The target is a bacterial orphan protein, possibly a single domain of it, and the binder is a 114-residue nanobody.

Target sequence: MIPVETDGFRFEFSDAIAAFVFDEKDRTKATFHGVPMKGVDVVAEFDEAYVYIEIKDYDAELASTYDVNTYSTNEELKEKRKAFKWLKNYLKYKYRDSYLYRHAEDKVEKPIHYICLLTFDNALNSKFTKGLQQELPIGRKSRRWNKSLAQSCRVLNIERWNLNFPKWPVSKVA

Starting nanobody: QVQLVETGGGLVQPGGSLRLSCTASGFDVSYNAPTWYRQAPGKQRELVAVIQVVGNRTNYTDSVRGRFTISRDNTKNMVYLQMNSLKPEDTAVYYCNVNDDESWGQGTQVTVSS

In silico complex, binder last:
Amino acid sequence: MIPVETDGFRFEFSDAIAAFVFDEKDRTKATFHGVPMKGVDVVAEFDEAYVYIEIKDYDAELASTYDVNTYSTNEELKEKRKAFKWLKNYLKYKYRDSYLYRHAEDKVEKPIHYICLLTFDNALNSKFTKGLQQELPIGRKSRRWNKSLAQSCRVLNIERWNLNFPKWPVSKVA
Amino acid sequence: QVQLVETGGGLVQPGGSLRLSCTASGFDVSYNAPTWYRQAPGKQRELVAVIQVVGNRTNYTDSVRGRFTISRDNTKNMVYLQMNSLKPEDTAVYYCNVNDDESWGQGTQVTVSS
């Protein structure tokens, strides 16, 4: 079992080979990179795969900013769509830069699964899952490729994470 | 657009078996976490079984563990639920999903009654 604590959350990976904070911000640690590239928050390695994890914790007010399912006016919806699109793009490039960085480390030899832990309700996270799956090249998207760049992509909240991965429980630290 | 069609439900005696099938379109079951849910009258929809995308690991709610088996056929884009040793408490409408709260099929009724 390997614990990882970051961004206000604690993960417990019962069967990981390795798990660590990938986008390390503490300049005193050996894992600090200083390269001007985006990075996911956690990388976990298993026998059969890598898992990249991005974490965003939103309170109810901030979550409403992105909630295209709930609006009173067309103008409000328009603003929420802009925010939704921005966050979707941000998550996409978190993955792409992380992959590129890991490619430079020669650590993309296993299938890679991207999971975004966002504290939105299930309906909103479902829209983000669909949107992100349309923009990332899940599986082999080109017949010229010898390998997939991303094997899967999902957006889950804490409840759905713990239901889907009971051997990798996640909890808020404080 | 995701479309989900559940089949295989019916009336069965306690201790009996059923196999549910789910056909998915507009969605690839190999890249997502296929899931079965159920909803009994007057209750909220609850998760029954899931296939995790990482390593094809399966998980079950405690009340069905050891009796139900979730599986998939990626070439047919289908998901299955084998239900053995059925109990009256398993009576519900069963739904398959891929964690898409906006797209649900009609479900398939399972009734366990003597």

The site spans helices, strands and loops of the target. At the start, CDR1 lies against the target's Ile138, Gly139 and Gln151, CDR2 reaches His113, Ser152 and the stretch from Asn164 to Trp168, and acidic CDR3 residues meet Lys127, Lys130 and Arg160. Numbering runs sequentially along each chain, without an antibody scheme.

All structures and outcomes here are computed, and none is measured. Each variant is built on and compared with the reference, the best design up to that point. Mutations are always in the binder.

## Variant 1: Asp100 to Asn

Asp100 in CDR3 forms a salt bridge with the target's Lys130. With Asn in its place, the binder plausibly binds about as well as before in the model, and the reference stands. Asn100 only grazes the target's Arg154, and the binder's Asp101 loses a backbone hydrogen bond to Ser126. The salt bridge seems dispensable, perhaps because exposed ion pairs gain little over contact with water.

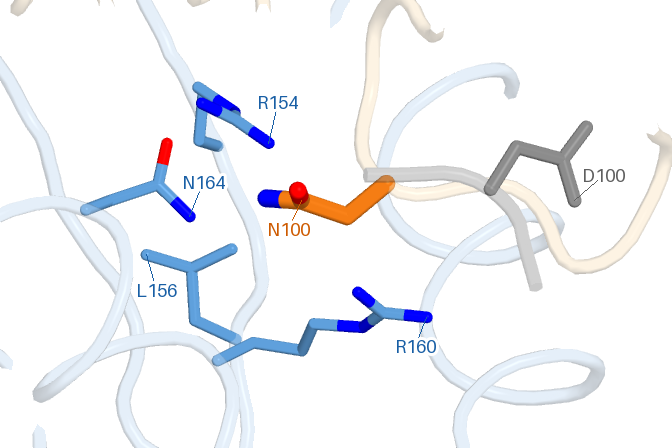
Asp100 to Asn near the target's Arg154 and Arg160, with the old binder laid onto the new pose, the old side chain gray, the new one orange and target residues blue. Each close-up shows one of several predicted models, with close polar atoms joined by dashes; some don't hold up in repeat predictions, and the text doesn't count them.

## Variant 2: Val53 to Pro

Val53 in CDR2 rests against the target's His113 and Ser152. Taken on its own, Pro appears to favor predicted binding strongly, and this variant becomes the reference.

Pro53 keeps only Ser152, but the binder's Gln52 gains hydrogen bonds to the target's Arg154 and Asn164, and its Asn59 gains one to the backbone of Leu163. Some contacts elsewhere go, including the Asp100 salt bridge. Proline restricts the backbone and may hold CDR2 in a shape that suits the site.

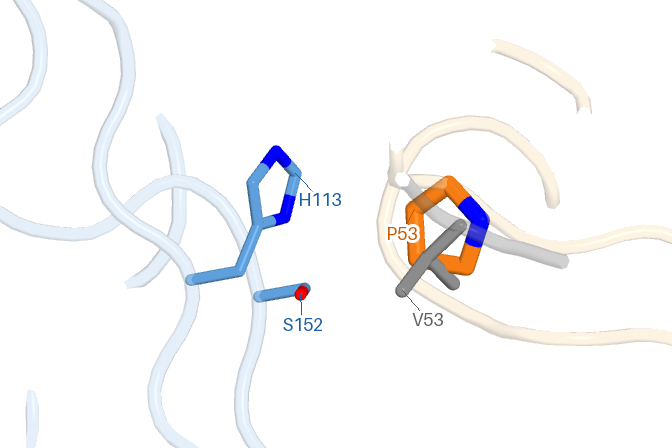
Val53 to Pro beside the target's His113 and Ser152.

## Variant 3: Gly55 to Leu, Arg57 to Ile

In CDR2, Gly55 skims the target's Glu48, while Arg57 forms salt bridges with Asp15 and Glu48 and touches Trp168. When both mutations enter the reference, predicted binding improves, and both are carried forward.

Leu55 lies against the target's Phe46, Glu48, Ala49 and Trp168, and Ile57 against Phe165 and Trp168. The binder's Asp100 also pairs with Arg154. Covering this aromatic patch probably repays the lost salt bridges, though the credit belongs to the pair.

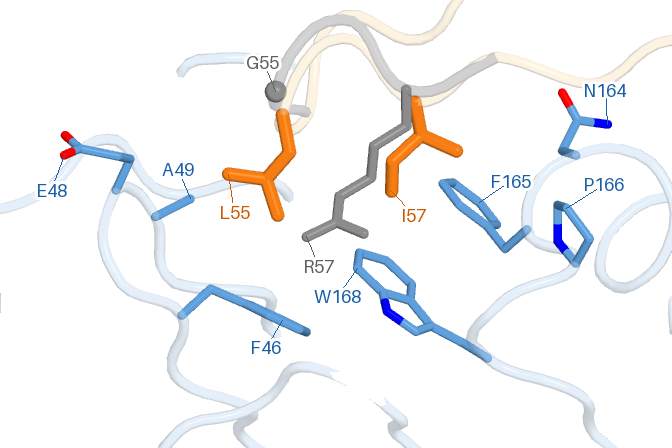
Gly55 to Leu and Arg57 to Ile among the target's Phe46, Glu48, Ala49, Phe165 and Trp168.

## Variant 4: Ala33 to Val, Ile57 to Asn

Ala33 in CDR1 brushes the target's Arg154 and Asn164, and Ile57 covers Phe165 and Trp168. This form is predicted to perform far worse than the reference and is dropped. Val33 gains contact with Arg154, while Asn57 hardly reaches the aromatic rings. Lost hydrophobic cover is a likely cause, but crowding by Val33 cannot be excluded.

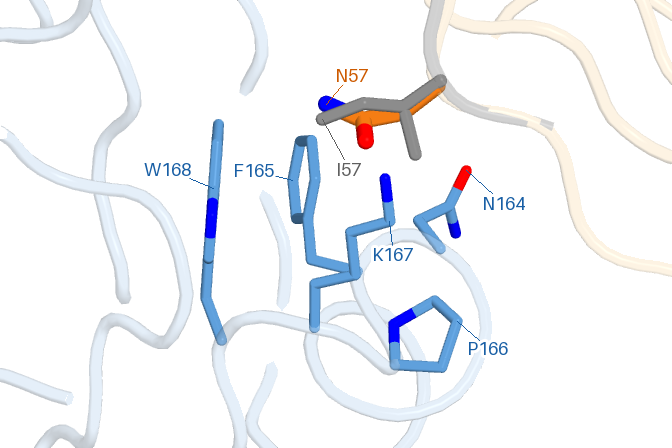
Ile57 to Asn near the target's Phe165, Lys167 and Trp168.

## Variant 5: Leu55 to Phe

Leu55 sits among the target's Phe46, Glu48, Ala49 and Trp168. Carrying Phe here, the binder is expected to attach much less firmly, so Leu stays. Phe55 touches the same residues, and the binder's Asp100 loses its salt bridge with Arg154. The local contacts do not explain so large a drop; the rigid ring may fit less comfortably.

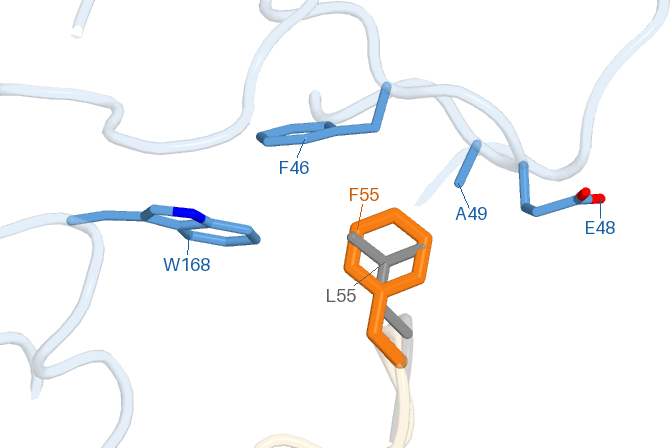
Leu55 to Phe beside the target's Phe46, Glu48, Ala49 and Trp168.

## Variant 6: Val54 to Pro

Val54 in CDR2 nestles against the target's His113, Phe165 and Trp168. With Pro included, the binder is predicted to underperform the reference badly, and Val is kept. Pro54 retains these partners, but the binder's Leu55 loses Ala49. A second consecutive proline may distort the loop.

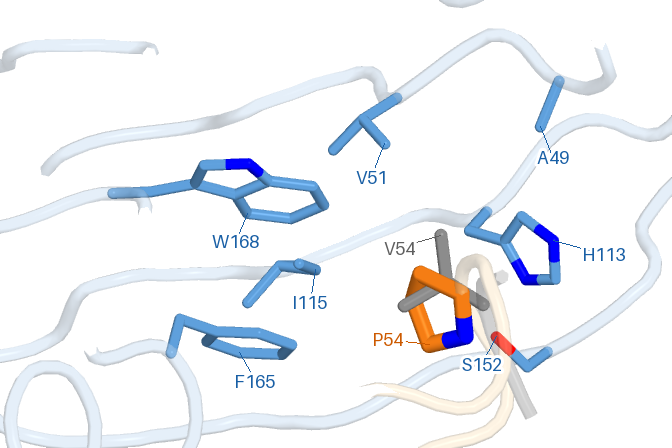
Val54 to Pro among the target's His113, Phe165 and Trp168.

## Variant 7: Asn59 to Tyr

Asn59 in CDR2 hydrogen-bonds to the backbone of the target's Leu163 and touches Pro166. With Tyr in place, modelled binding is far weaker, and the mutation is discarded. Tyr59 leans on Leu163 without the hydrogen bond or the Pro166 contact, and the binder's Asn99 and Asp100 lose their hold on Arg154. A short amide probably suits this backbone better than a bulky ring.

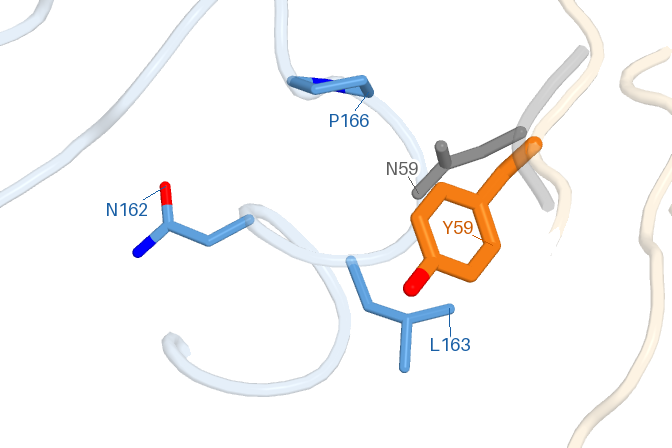
Asn59 to Tyr near the target's Leu163 and Pro166.

## Variant 8: Ala33 to Gly

Ala33 makes only faint contact with the target's Arg154 and Asn164. By itself, Gly appears neutral for predicted binding, and the reference keeps Ala. Gly33 still grazes Arg154, suggesting that the methyl group adds little.

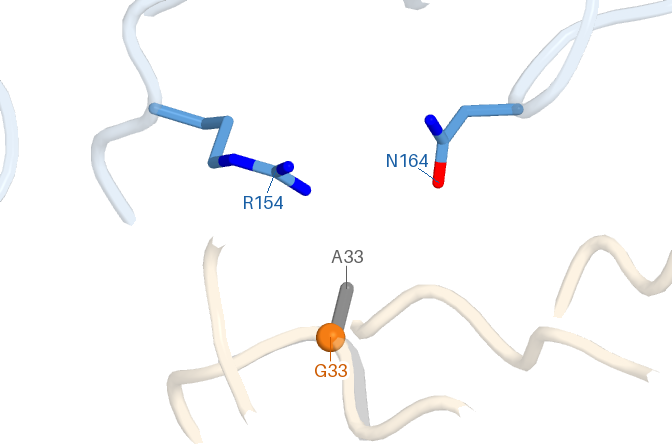
Ala33 to Gly near the target's Arg154 and Asn164.

## Variant 9: Pro53 to Val, Ile57 to Arg

Pro53 touches the target's Ser152, and Ile57 touches Phe165 and Trp168. When the starting residues return at both positions, predicted binding declines, so neither is adopted. Val53 keeps Ser152, Arg57 trades the aromatic rings for a salt bridge with Asp15, and the binder's Leu55 loses Ala49. A looser loop, less hydrophobic cover or both may be responsible.

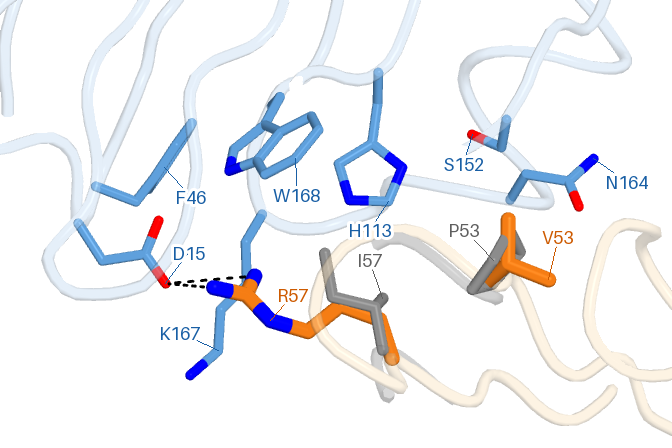
Pro53 to Val and Ile57 to Arg with the target's Asp15, His113, Ser152 and Trp168.

## Variant 10: Pro53 to His, Leu55 to Ile

Pro53 meets the target's Ser152, while Leu55 spans Phe46, Glu48, Ala49 and Trp168. This form performs far worse than the reference in the prediction and is set aside. His53 adds a hydrogen bond to Ser152, but Ile55 keeps only Phe46 and Trp168, and the binder's Ile57 loses Phe165. Either removing the proline or branching closer to the backbone at 55 could unsettle the packing.

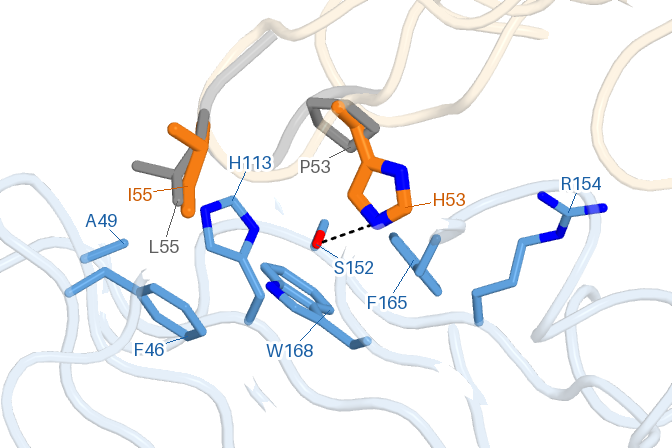
Pro53 to His and Leu55 to Ile with the target's Phe46, Ala49, Ser152 and Trp168.

## Variant 11: Gln52 to Glu, Val54 to Pro

Gln52 in CDR2 hydrogen-bonds to the side chain and backbone of the target's Asn164 and touches Phe165; Val54 contacts His113, Phe165 and Trp168. Carrying both mutations, the binder is expected to attach far less firmly, and the reference is unchanged.

Glu52 gains a salt bridge with the target's Arg154 but loses the backbone bond, and the binder's Leu55 slips off Glu48 and Ala49. Pro54 alone already causes a large predicted loss, so the effect of Glu52 remains unclear.

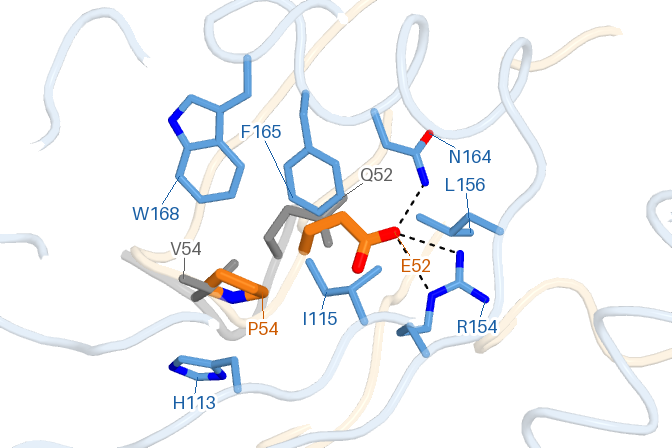
Gln52 to Glu and Val54 to Pro with the target's His113, Arg154, Asn164 and Phe165.

## Variant 12: Val50 to Phe, Gln52 to Lys

Val50 in CDR2 adjoins the target's Asn164, to which Gln52 hydrogen-bonds. With this pair included, the binder is predicted to fall far short of the reference, and both are dropped. The model cannot place the binder reliably, so new contacts are unknown. Crowding by Phe50, or repulsion between Lys52 and the target's Arg154, is only a guess.

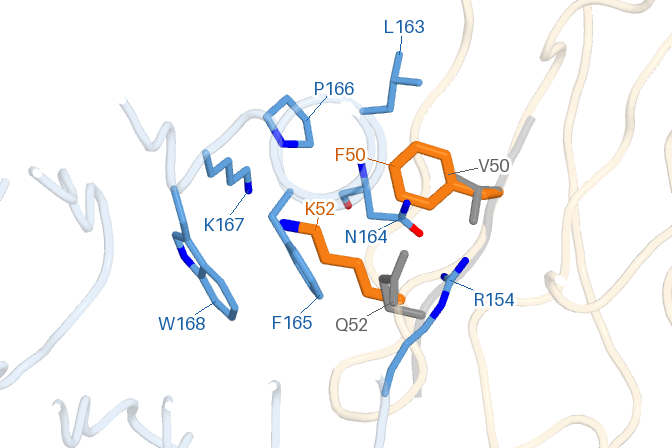
Val50 to Phe and Gln52 to Lys, laid onto the earlier design's pose, near the target's Arg154, Asn164 and Phe165.

## Variant 13: Pro34 to Met

Pro34 in CDR1 has no steady contact with the target. With Met in place, the binder plausibly binds better in the model, and this variant becomes the reference.

Met34 makes no steady contact either. The binder's Ala33 now rests on the target's Arg154 and its Tyr37 hydrogen-bonds to Arg160, while its Asn99 loses bonds to Ser126 and Arg154. The effect is presumably indirect: this position usually faces the nanobody core, which Met may fill better.

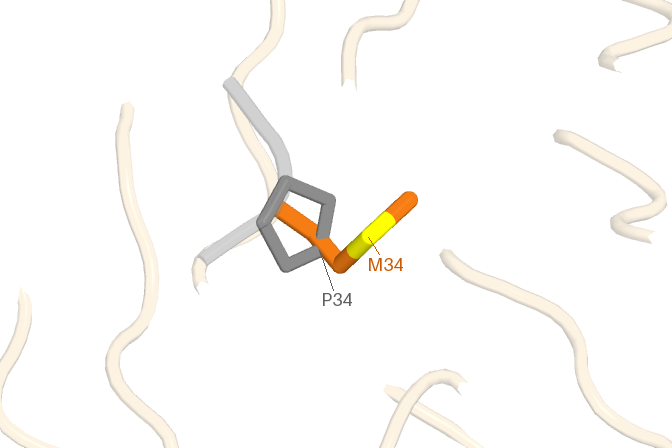
Pro34 to Met, with no target residue close enough to be drawn.

## Variant 14: Val54 to Ser

Val54 lies against the target's His113, Phe165 and Trp168. On its own, Ser appears to disfavor predicted binding, so Val stays. Ser54 only skims His113, and the binder's Leu55 loses Glu48. A small polar side chain probably leaves this hydrophobic recess underfilled.

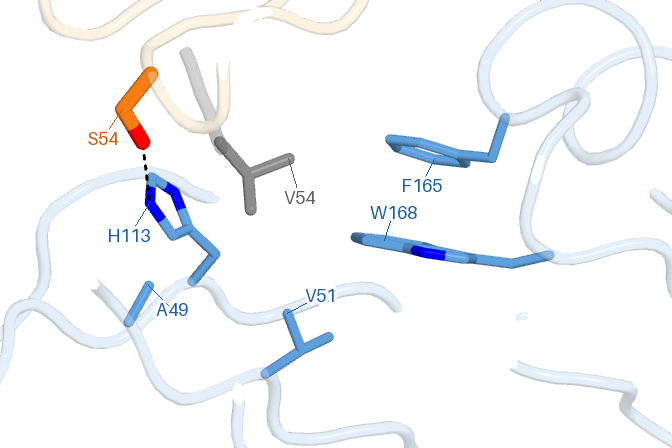
Val54 to Ser among the target's His113, Phe165 and Trp168.

## Variant 15: Gln52 to Val

Gln52 hydrogen-bonds to the target's Asn164 and touches Phe165. When Val is introduced, predicted binding holds steady, and the reference keeps Gln. Val52 simply rests against Asn164, so the hydrogen bonds seem to bring little net benefit.

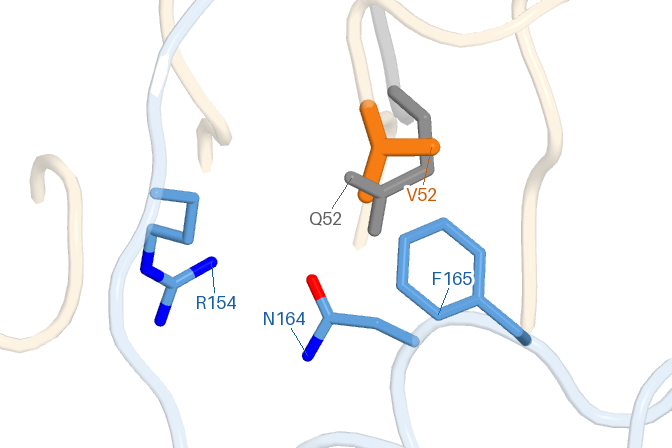
Gln52 to Val near the target's Arg154, Asn164 and Phe165.

## Variant 16: Val50 to Ile

Val50 now lightly touches the target's Leu163 and Asn164. The Ile form is predicted to perform on a par with the reference and is not adopted. Ile50 sits more snugly against both residues, suggesting room for slightly more bulk but little reward for it.

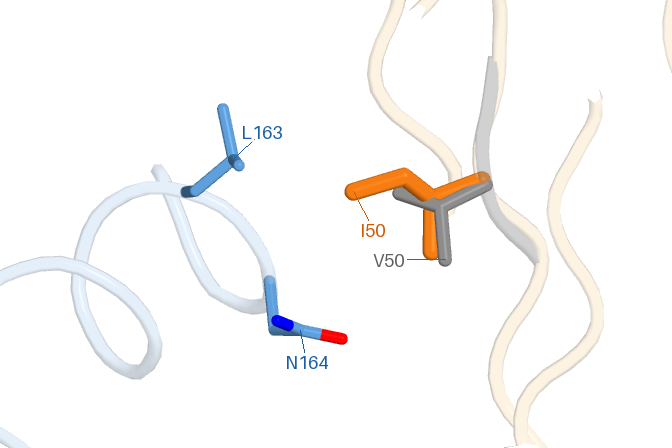
Val50 to Ile beside the target's Leu163 and Asn164.

## The resulting design

The best design is variant 13, which carries Pro34 to Met, Val53 to Pro, Gly55 to Leu and Arg57 to Ile. It is predicted to bind far better than the start, with a confidently modelled interface.

Final nanobody: QVQLVETGGGLVQPGGSLRLSCTASGFDVSYNAMTWYRQAPGKQRELVAVIQPVLNITNYTDSVRGRFTISRDNTKNMVYLQMNSLKPEDTAVYYCNVNDDESWGQGTQVTVSS

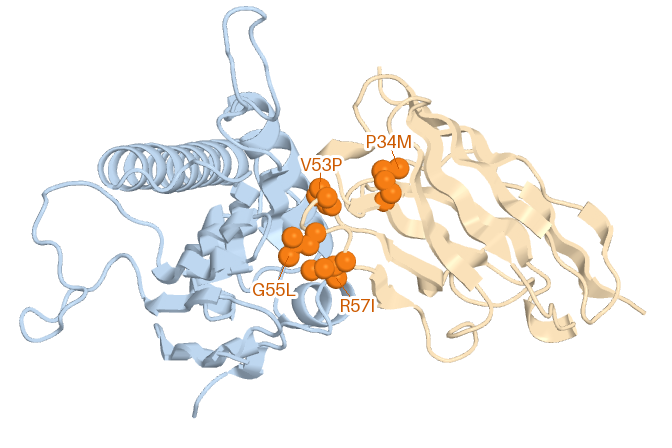
The final complex, with the target pale blue, the binder pale orange and side chains that differ from the start as orange spheres.

The predictions favor a CDR2 that covers the target's Phe46, His113, Phe165 and Trp168 with medium-sized aliphatic side chains: Val54, Leu55 and Ile57, preceded by Pro53. They also favor Asn59 against the target's Leu163 backbone and Met34 away from the interface. The binder tolerates Gly at 33, Ile at 50, Val at 52 and, in the starting design, Asn at 100.

The predictions argue against Pro or Ser at 54, Phe at 55 and Tyr at 59. Evidence against Asn or Arg at 57, His at 53, Ile at 55, and Phe50 with Lys52 is weaker because those mutations come in pairs. Overall, the modelled site rewards loop shape and well-fitted hydrophobic contact more than added salt bridges or hydrogen bonds.